# A minibinder interface with a GntR-family regulator

The target, from a Synergistales GntR-family transcriptional regulator: MLKPAERSTLYKEVTEQMLLAIKNGVWKVGDKIPSEMELAERFQVGRNCVREATKSLAVSGILEARPGQGTFVSPVALRKIMAYELFDYMNEERAWIELMQVRAALESDLAYLAAERATAEDIRRLEEIVAKSTRANGKYHPSDQEELMVHSDFHEAIAEIAGNNFALKLLRSIKTEINEHRKKYWEFDEKIWEKMIKAHKQIVEHIANREPEKARHLMRKHLLESIEDYKKLKKNDK

The starting design, an 82-residue minibinder: LKPFTRKDVDRLLYLLAEIYHDDSVSEEQKERNYQEAKRILEERFGDKADEVLSRLKYLFSELGNDAYNHKFAIKVIAIDYQ

The two are predicted to dock like this:
């Protein structure tokens, strides 16, 4: 077989060690990194492997190649490394569970604040979002983008009503990962959809009745139950 | 604009690797791959898509056939334009 099945292990190791050197301050912003030959000797790999890793980091903007002068750590290296690590981590199996735990902590408090702060217009808005989800039950294909946005609309509306603009920005920044998870559940179980509608409806009732502690509790319960649903799906995905 | 995902990274890697690193792929298939890659980028980045594509073409034209390094660079480049 001519396909390079596991060459990525060697390149991955070299790239990760170079990233770690930057993260740990062994190579600081503006430093010239060791030569390709020096790194090849240090890592016990061919020069081509180091050259490929170095060029990949340069194309991505983590390193800056300066012809005739060497290769230097970019001023934005740490920012890019952190952004990459977050993006890549979100694709790991456990990241969904941890994401839902963060959401449960954050959004339960947003529901509390919404119950204190919602206007009559805000409550009508939340009721219409829930009504839209209820009317959509069974009407859209599970991968329909509009269905996925209706889910996120509810949680974003609560963040807006709570008046925490920073929380709203955080929720929007992870919207893709939230929607991909919803797409998976939507295709799997109509009962999960009905449970979601019921939970959203009850949360809105507590917000409308000015019951902050009950809104907090129910939002937390709703989001943590999604973790248990995911764990059951994962066990059965074999 | 559609969100840029890990599936898009994998798809772009596949499409561009066939264009630049697989001599058995026909010129007609390479053209189809190029148009699909362009469509993916346009749908996610709008008027920034040409700049992203230019950087990815440079990446694939300069580096050997290593999937990890290409995936890494695609991710970091795309994050700059989100």
């Amino acid at each position: 077989m001519l396909k390079p099945a596991e060459r990525s292990t060697l390149y991955k190791e070299v790239t990760e060690q170079m990233l770690l050197a930057i993260k740990n301050g062994v190579w600081k912003v503006g430093d010239k990194i060791p030569s390709e030959m020096e790194l090849a000797e240090r890592f016990q790999v061919g020069r081509n492997c180091v050259r490929e890793a170095t060029k990949s980091l340069a194309v991505s903007g983590i390193l800056e190649a300066r012809p005739g002068q060497g290769t230097f750590v970019s001023p934005v290296a740490l920012r890019k490394i952190m952004a990459y690590e977050l993006f890549d981590y979100m694709n790991e199996e456990r990241a969904w569970i941890e994401l839902m735990q963060v959401r449960a902590a954050l959004e339960s408090d947003l529901a509390y604040l919404a119950a204190e702060r919602a206007t009559a217009e805000d409550i009508r808005r939340l009721e219409e979002i829930v009504a839209k989800s209820t009317r959509a039950n069974g009407k859209y294909h599970p991968s329909d983008q509009e269905e996925l946005m209706v889910h996120s609309d509810f949680h974003e509306a609560i963040a807006e009503i709570a008046g925490n603009n920073f929380a709203l920005k955080l929720l929007r920044s992870i919207k893709t990962e939230i929607n991909e998870h919803r797409k998976k559940y939507w295709e799997f179980d109509e009962k999960i959809w009905e449970k979601m509608i019921k939970a959203h409806k009850q949360i809105v009732e507590h917000i409308a009745n000015r019951e902050p502690e009950k809104a907090r509790h129910l939002m937390r319960k709703h989001l943590l139950e999604s973790i248990e649903d995911y764990k059951k799906l994962k066990k059965n995905d074999k | 604009l559609k969100p840029f995902t890990r599936k898009d990274v994998d798809r772009l890697l596949y499409l561009l690797a066939e264009i630049y690193h697989d001599d058995s792929v026909s010129e007609e298939q390479k053209e189809r791959n190029y148009q699909e890659a362009k469509r993916i980028l346009e749908e996610r980045f709008g008027d920034k898509a040409d700049e992203v594509l230019s950087r990815l073409k440079y990446l694939f034209s300069e580096l050997g056939n290593d999937a990890y390094n290409h995936k890494f660079a695609i991710k970091v480049i795309a994050i700059d334009y989100q």

The site is mostly helical. Binder helix 4 runs from target K12 and T15 across a hydrophobic patch of L19, L57, I62 and Y84 toward F87. Binder helix 3 and the following loop meet target V59, K55, S56, E52 and Y11, while helix 1 reaches target F87 and N91.

All structures and binding outcomes here are computational estimates, and none has been measured. Every replacement is in the binder, and each design is built on and compared with the running best.

## The binder's N-terminal region, central loop and helix 4

Q: Binder P3, in the opening loop, grazes target T176. Would P3S make the complex more or less stable?

A: About equally stable, by prediction, so the start remains the running best. Serine rests against target E180, while the salt bridge from binder E62 to target K55 disappears.

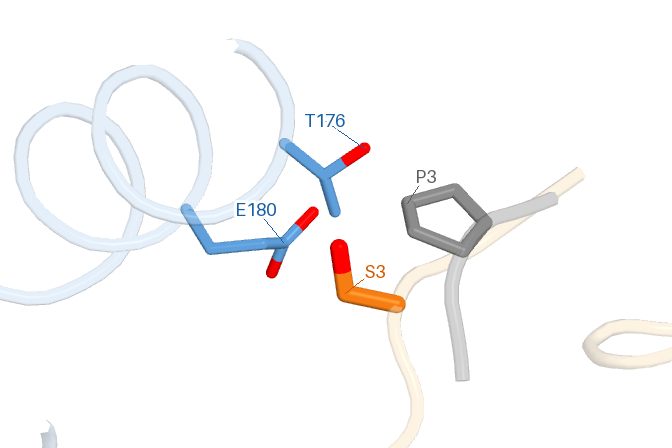
P3S beside target T176 and E180, with the old side chain gray, the new one orange and target residues blue. Dashes in these pictures mark polar contacts in a single prediction; the text follows the consensus of the predictions, so the two can differ.

Q: Binder R6 in helix 1 touches target N91, and Y68 in helix 4 lies against target K12 and T15. Should we expect improvement from R6L with Y68N?

A: No, expect a decline, and neither is kept. The binder cannot be placed reliably. Both side chains shorten and may lose packing, but their effects cannot be separated.

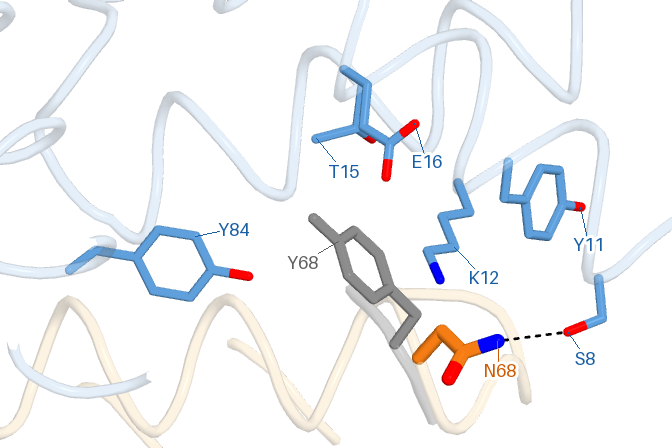
Y68N with target S8, Y11, K12, T15 and E16.

Q: The backbone of binder loop residue G64 hydrogen-bonds to target E52. Is there any binding benefit from G64S?

A: No predicted benefit and no harm, so glycine stays. Serine keeps the backbone bond and adds a side-chain bond to target E52, which may merely replace bonds to water.

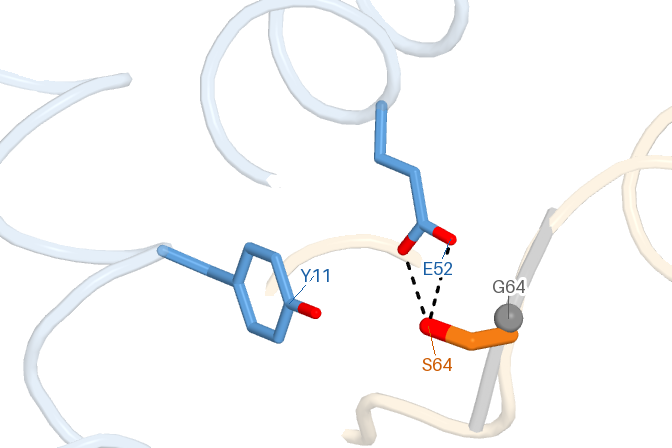
G64S near target Y11 and E52.

Q: Binder K7 in helix 1 has no consistent partner, while F72 in helix 4 nestles among target L19, L57, I62 and Y84. Do K7E and F72V compromise binding?

A: No, modelled binding is intact, and the running best is unchanged. Valine reaches only target Y84, but binder E7 forms a salt bridge with target K184, and binder Y68 packs and hydrogen-bonds with target E16. These gains may offset the missing ring.

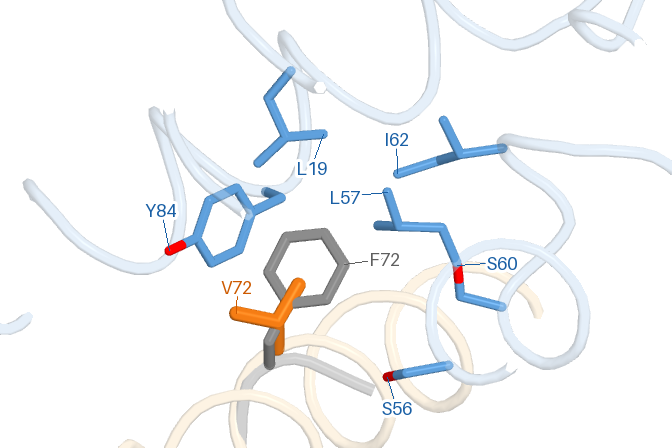
F72V among target L19, L57, I62 and Y84.

## Along helix 4 and its approach

Q: Binder N69 in helix 4 hydrogen-bonds to target T15 and meets target S56 through packing and a backbone hydrogen bond. Which way does N69T shift affinity?

A: Upward, by prediction, and this becomes the running best. Threonine gives up the T15 bond, keeps both S56 interactions and packs against target Y11. Its methyl group plausibly suits that aromatic neighbour better than a polar amide does.

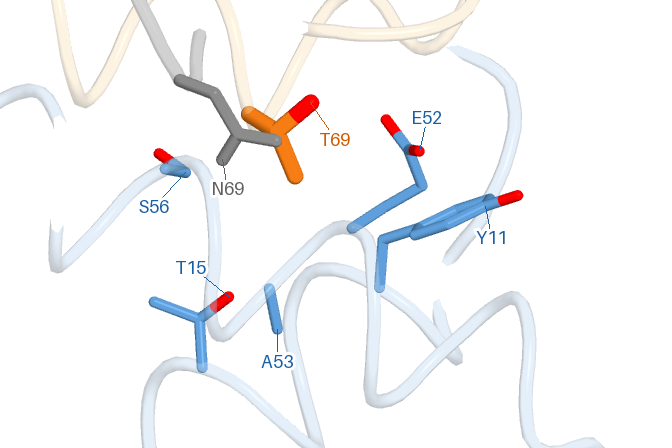
N69T beside target Y11, T15 and S56.

Q: Binder E62 in helix 3 now makes a backbone hydrogen bond to target K55, and F72 occupies the hydrophobic patch. Would E62F with F72I make the complex more or less stable?

A: Far less stable in the computation, so both are dropped. Binder F62 only brushes target K55, and I72 retains just target Y84. Binder T69 loses its packing, although Y68 and K75 gain contacts with target E16 and D88, respectively. Poorer packing along helix 4 may be responsible, but neither replacement is isolated.

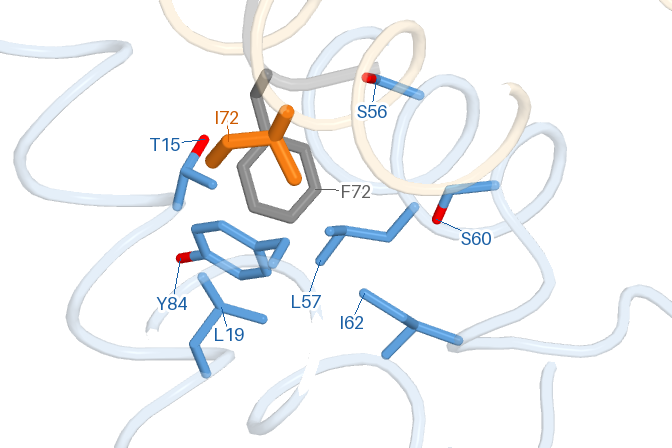
F72I among target L19, L57, I62 and Y84.

Q: Binder Y68 now lies across target Y11, K12 and T15. Should Y68D improve the binder?

A: No, expect a steep decline, so tyrosine stays. Aspartate makes only a hydrogen bond to target S8. A short, charged side chain probably cannot replace the ring's broad packing surface.

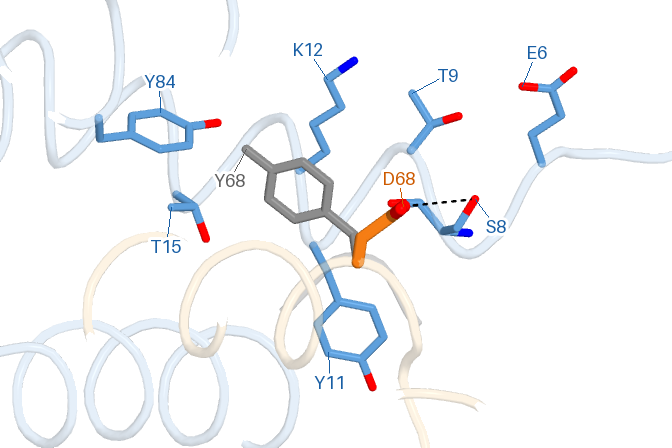
Y68D near target S8, Y11, K12 and T15.

Q: Binder Y14 in helix 1 makes no lasting target contact, while V76 in helix 4 touches target S60, I62, K80 and Y84. Is there any benefit from Y14F with V76D?

A: None. The pair is a large predicted liability and is discarded. No dependable bound arrangement emerges. Burying a charge against largely nonpolar surface is the likely cost, though Y14F could contribute.

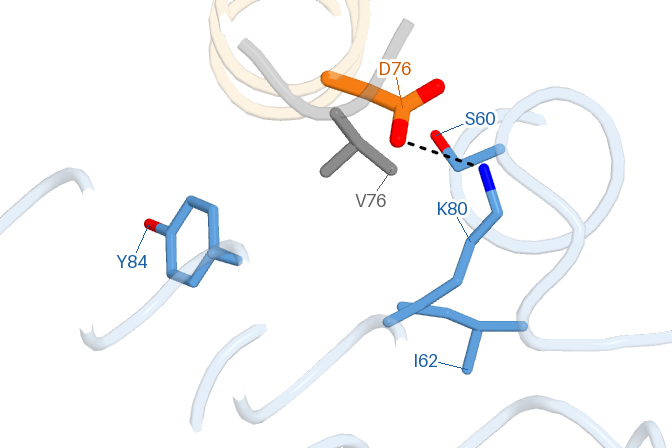
V76D among target S60, I62, K80 and Y84.

Q: Binder D66, in the loop just before helix 4, rests on target Y11. Does D66L compromise binding?

A: Yes, predicted binding suffers badly, and aspartate stays. The binder's placement is too uncertain to read contacts. Aspartate often stabilizes the start of a helix, a role leucine could not fill.

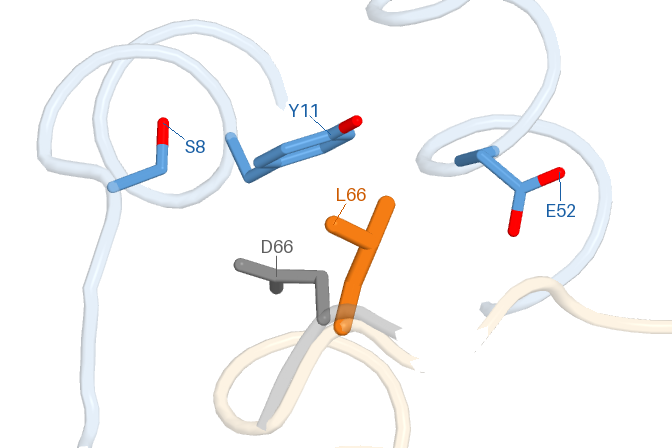
D66L laid onto the earlier design's pose, near target S8, Y11 and E52.

Q: Binder Y68 covers target Y11, K12 and T15, while I77 in helix 4 skims target V59 and S60. Which way do Y68D and I77S shift affinity?

A: Sharply downward, by prediction, and neither is kept. There is no trustworthy model of the complex. Y68D is already very costly alone, so the effect of I77S remains unknown.

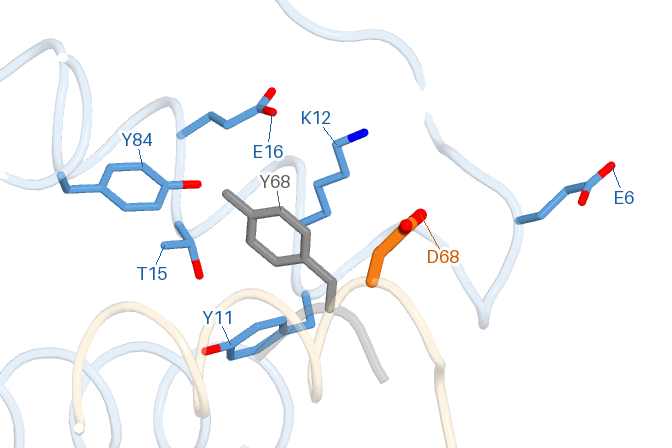
Y68D with target Y11, K12, T15 and E16.

Q: Would D66S, at the loop position touching target Y11, make the complex more or less stable?

A: Much less stable in the model, so D66 remains. Serine still touches target Y11, and the contacts do not explain the drop. Since leucine also fares poorly, the carboxylate itself may matter.

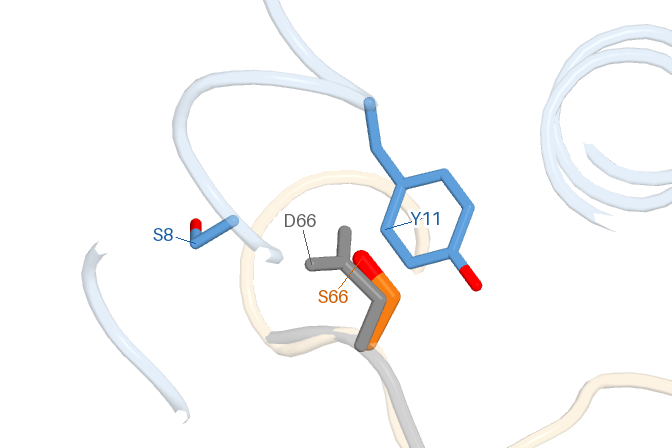
D66S beside target S8 and Y11.

## Helix 1 and the contacts of helices 3 and 4

Q: Binder V9 in helix 1 touches target F87. Binder R55 in helix 3 hydrogen-bonds to the backbone of target V59, near the like charge of target K80. Should we expect improvement from V9L with R55Y?

A: No, expect a large decline, and the pair is set aside. The bound geometry is unresolved. Leucine may crowd its neighbours, or tyrosine may forfeit the backbone bond.

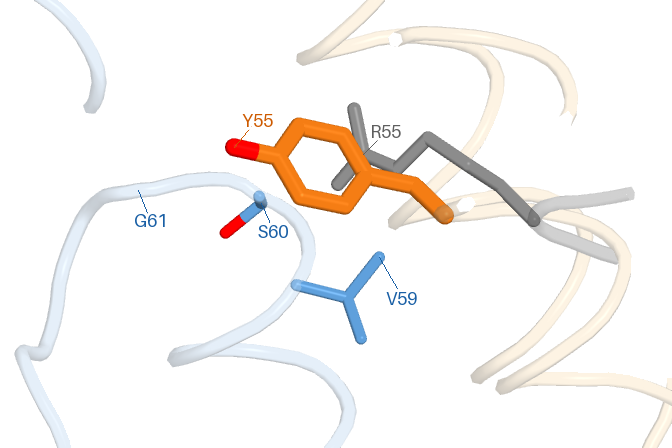
R55Y near target V59, S60 and G61.

Q: Binder R11 in helix 1 has no regular target partner, and F72 sits against target L19, L57, I62 and Y84. Is there any benefit from R11K with F72Y?

A: None. They are a major computed liability and are not carried forward. Tyrosine touches the same residues and lysine finds no partner, so the contacts offer no explanation. A hydroxyl may be unwelcome in this patch, but R11K cannot be excluded.

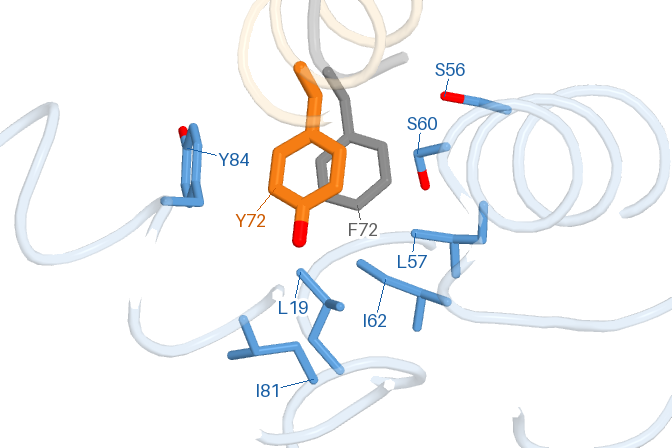
F72Y among target L19, L57, I62 and Y84.

Q: Does Y68R, replacing the ring that lies on target Y11, K12 and T15, compromise binding?

A: Yes, severely by prediction, so Y68 stays. The model settles on no reliable placement. Arginine and aspartate both fare badly, which suggests that losing the ring matters more than the sign of the charge.

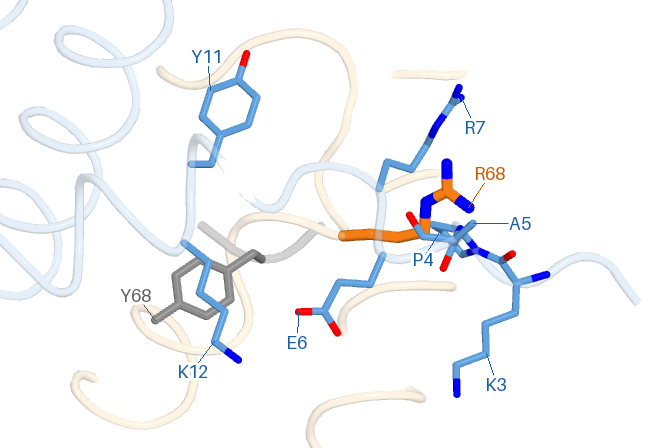
Y68R laid onto the earlier design's pose, near target E6, R7, Y11 and K12.

Q: Binder H21 in helix 1 makes no persistent target contact. Which way does H21K shift affinity?

A: Computed affinity rises, and H21K joins N69T in the running best. Lysine has no steady partner in this design either. Binder F72 gains packing with target T15, while binder I79 loses it with target Y84. The contacts give no clear reason, and the effect may be indirect.

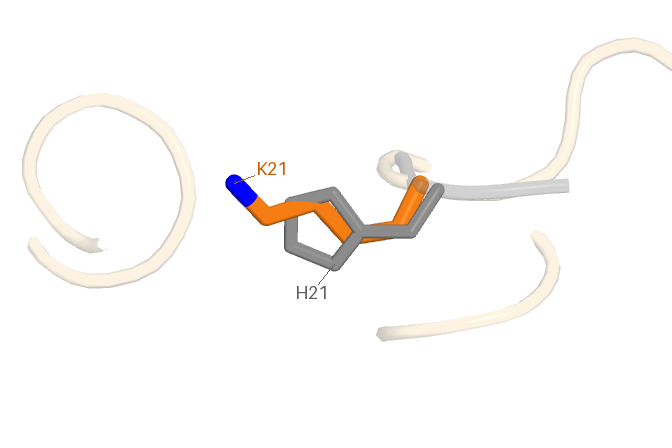
H21K with the old binder laid onto the new pose and no target residue close enough to draw.

## Helix 3 and its loop against target V59

Q: Binder L59 and E62, both in helix 3, now lean on target V59. Would L59A with E62Q make the complex more or less stable?

A: More stable, by prediction, and both enter the running best. Each still touches target V59. Binder P3 gains contact with target E180, while binder R55 loses its backbone bond and V76 loses target I62. Less bulk and less charge may suit this nonpolar spot, but neither replacement can be credited alone.

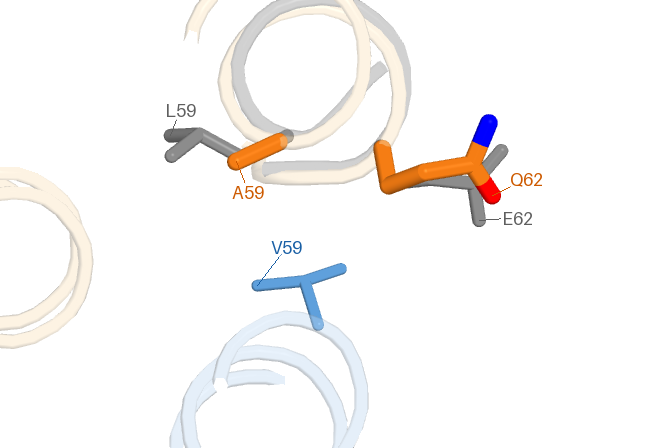
L59A and E62Q beside target V59.

Q: Binder Y58 in helix 3 lightly touches target V59, and loop residue L63 rests on target K55, S56 and V59. Should Y58W with L63F improve the binder?

A: No, expect a large decline, and neither is kept. Tryptophan packs against target V59 and phenylalanine keeps leucine's partners, but binder A59 loses target V59 and binder V76 loses target K80. The larger rings may prop the surfaces apart.

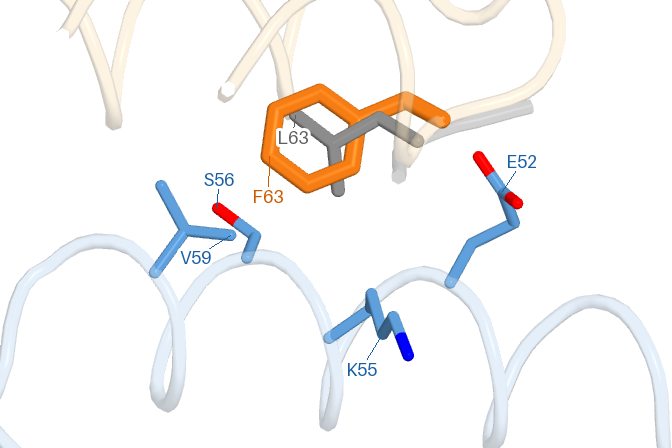
L63F near target E52, K55, S56 and V59.

## The whole interface

The overall best design carries H21K, L59A, E62Q and N69T. It is predicted to bind far better than the start, with a confidently modelled interface.

Its sequence: LKPFTRKDVDRLLYLLAEIYKDDSVSEEQKERNYQEAKRILEERFGDKADEVLSRLKYAFSQLGNDAYTHKFAIKVIAIDYQ

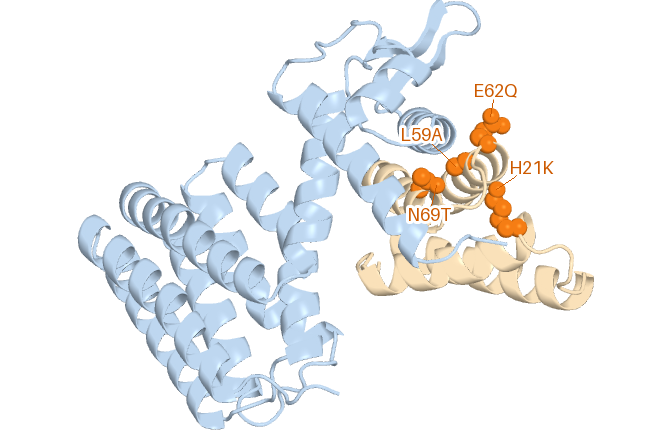
The final complex, with the target pale blue, the binder pale orange and side chains that differ from the start as orange spheres.

The predictions favor an interface carried by binder helix 4 and the preceding loop. Around target Y11, they favor aspartate at binder position 66, an aromatic tyrosine at 68 and threonine at 69. In the final model, binder D66 also hydrogen-bonds to target S8. Nonpolar binder F72, V76 and I79 cover the hydrophobic surface, flanked by salt bridges from binder K75 to target D88 and from binder D80 to target K80.

Beside target V59, the predictions favor small binder A59 and neutral Q62 as a pair. They also favor binder K21, whose backbone bonds to that of target M1 in the final model.

They disfavor either charge at binder position 68, and leucine or serine at 66. Less certainly, because the evidence comes from paired replacements, they disfavor a charge at 76 and new or larger rings at 55, 58, 62 and 63. Phenylalanine is the best-supported choice at 72, although valine is tolerated alongside K7E.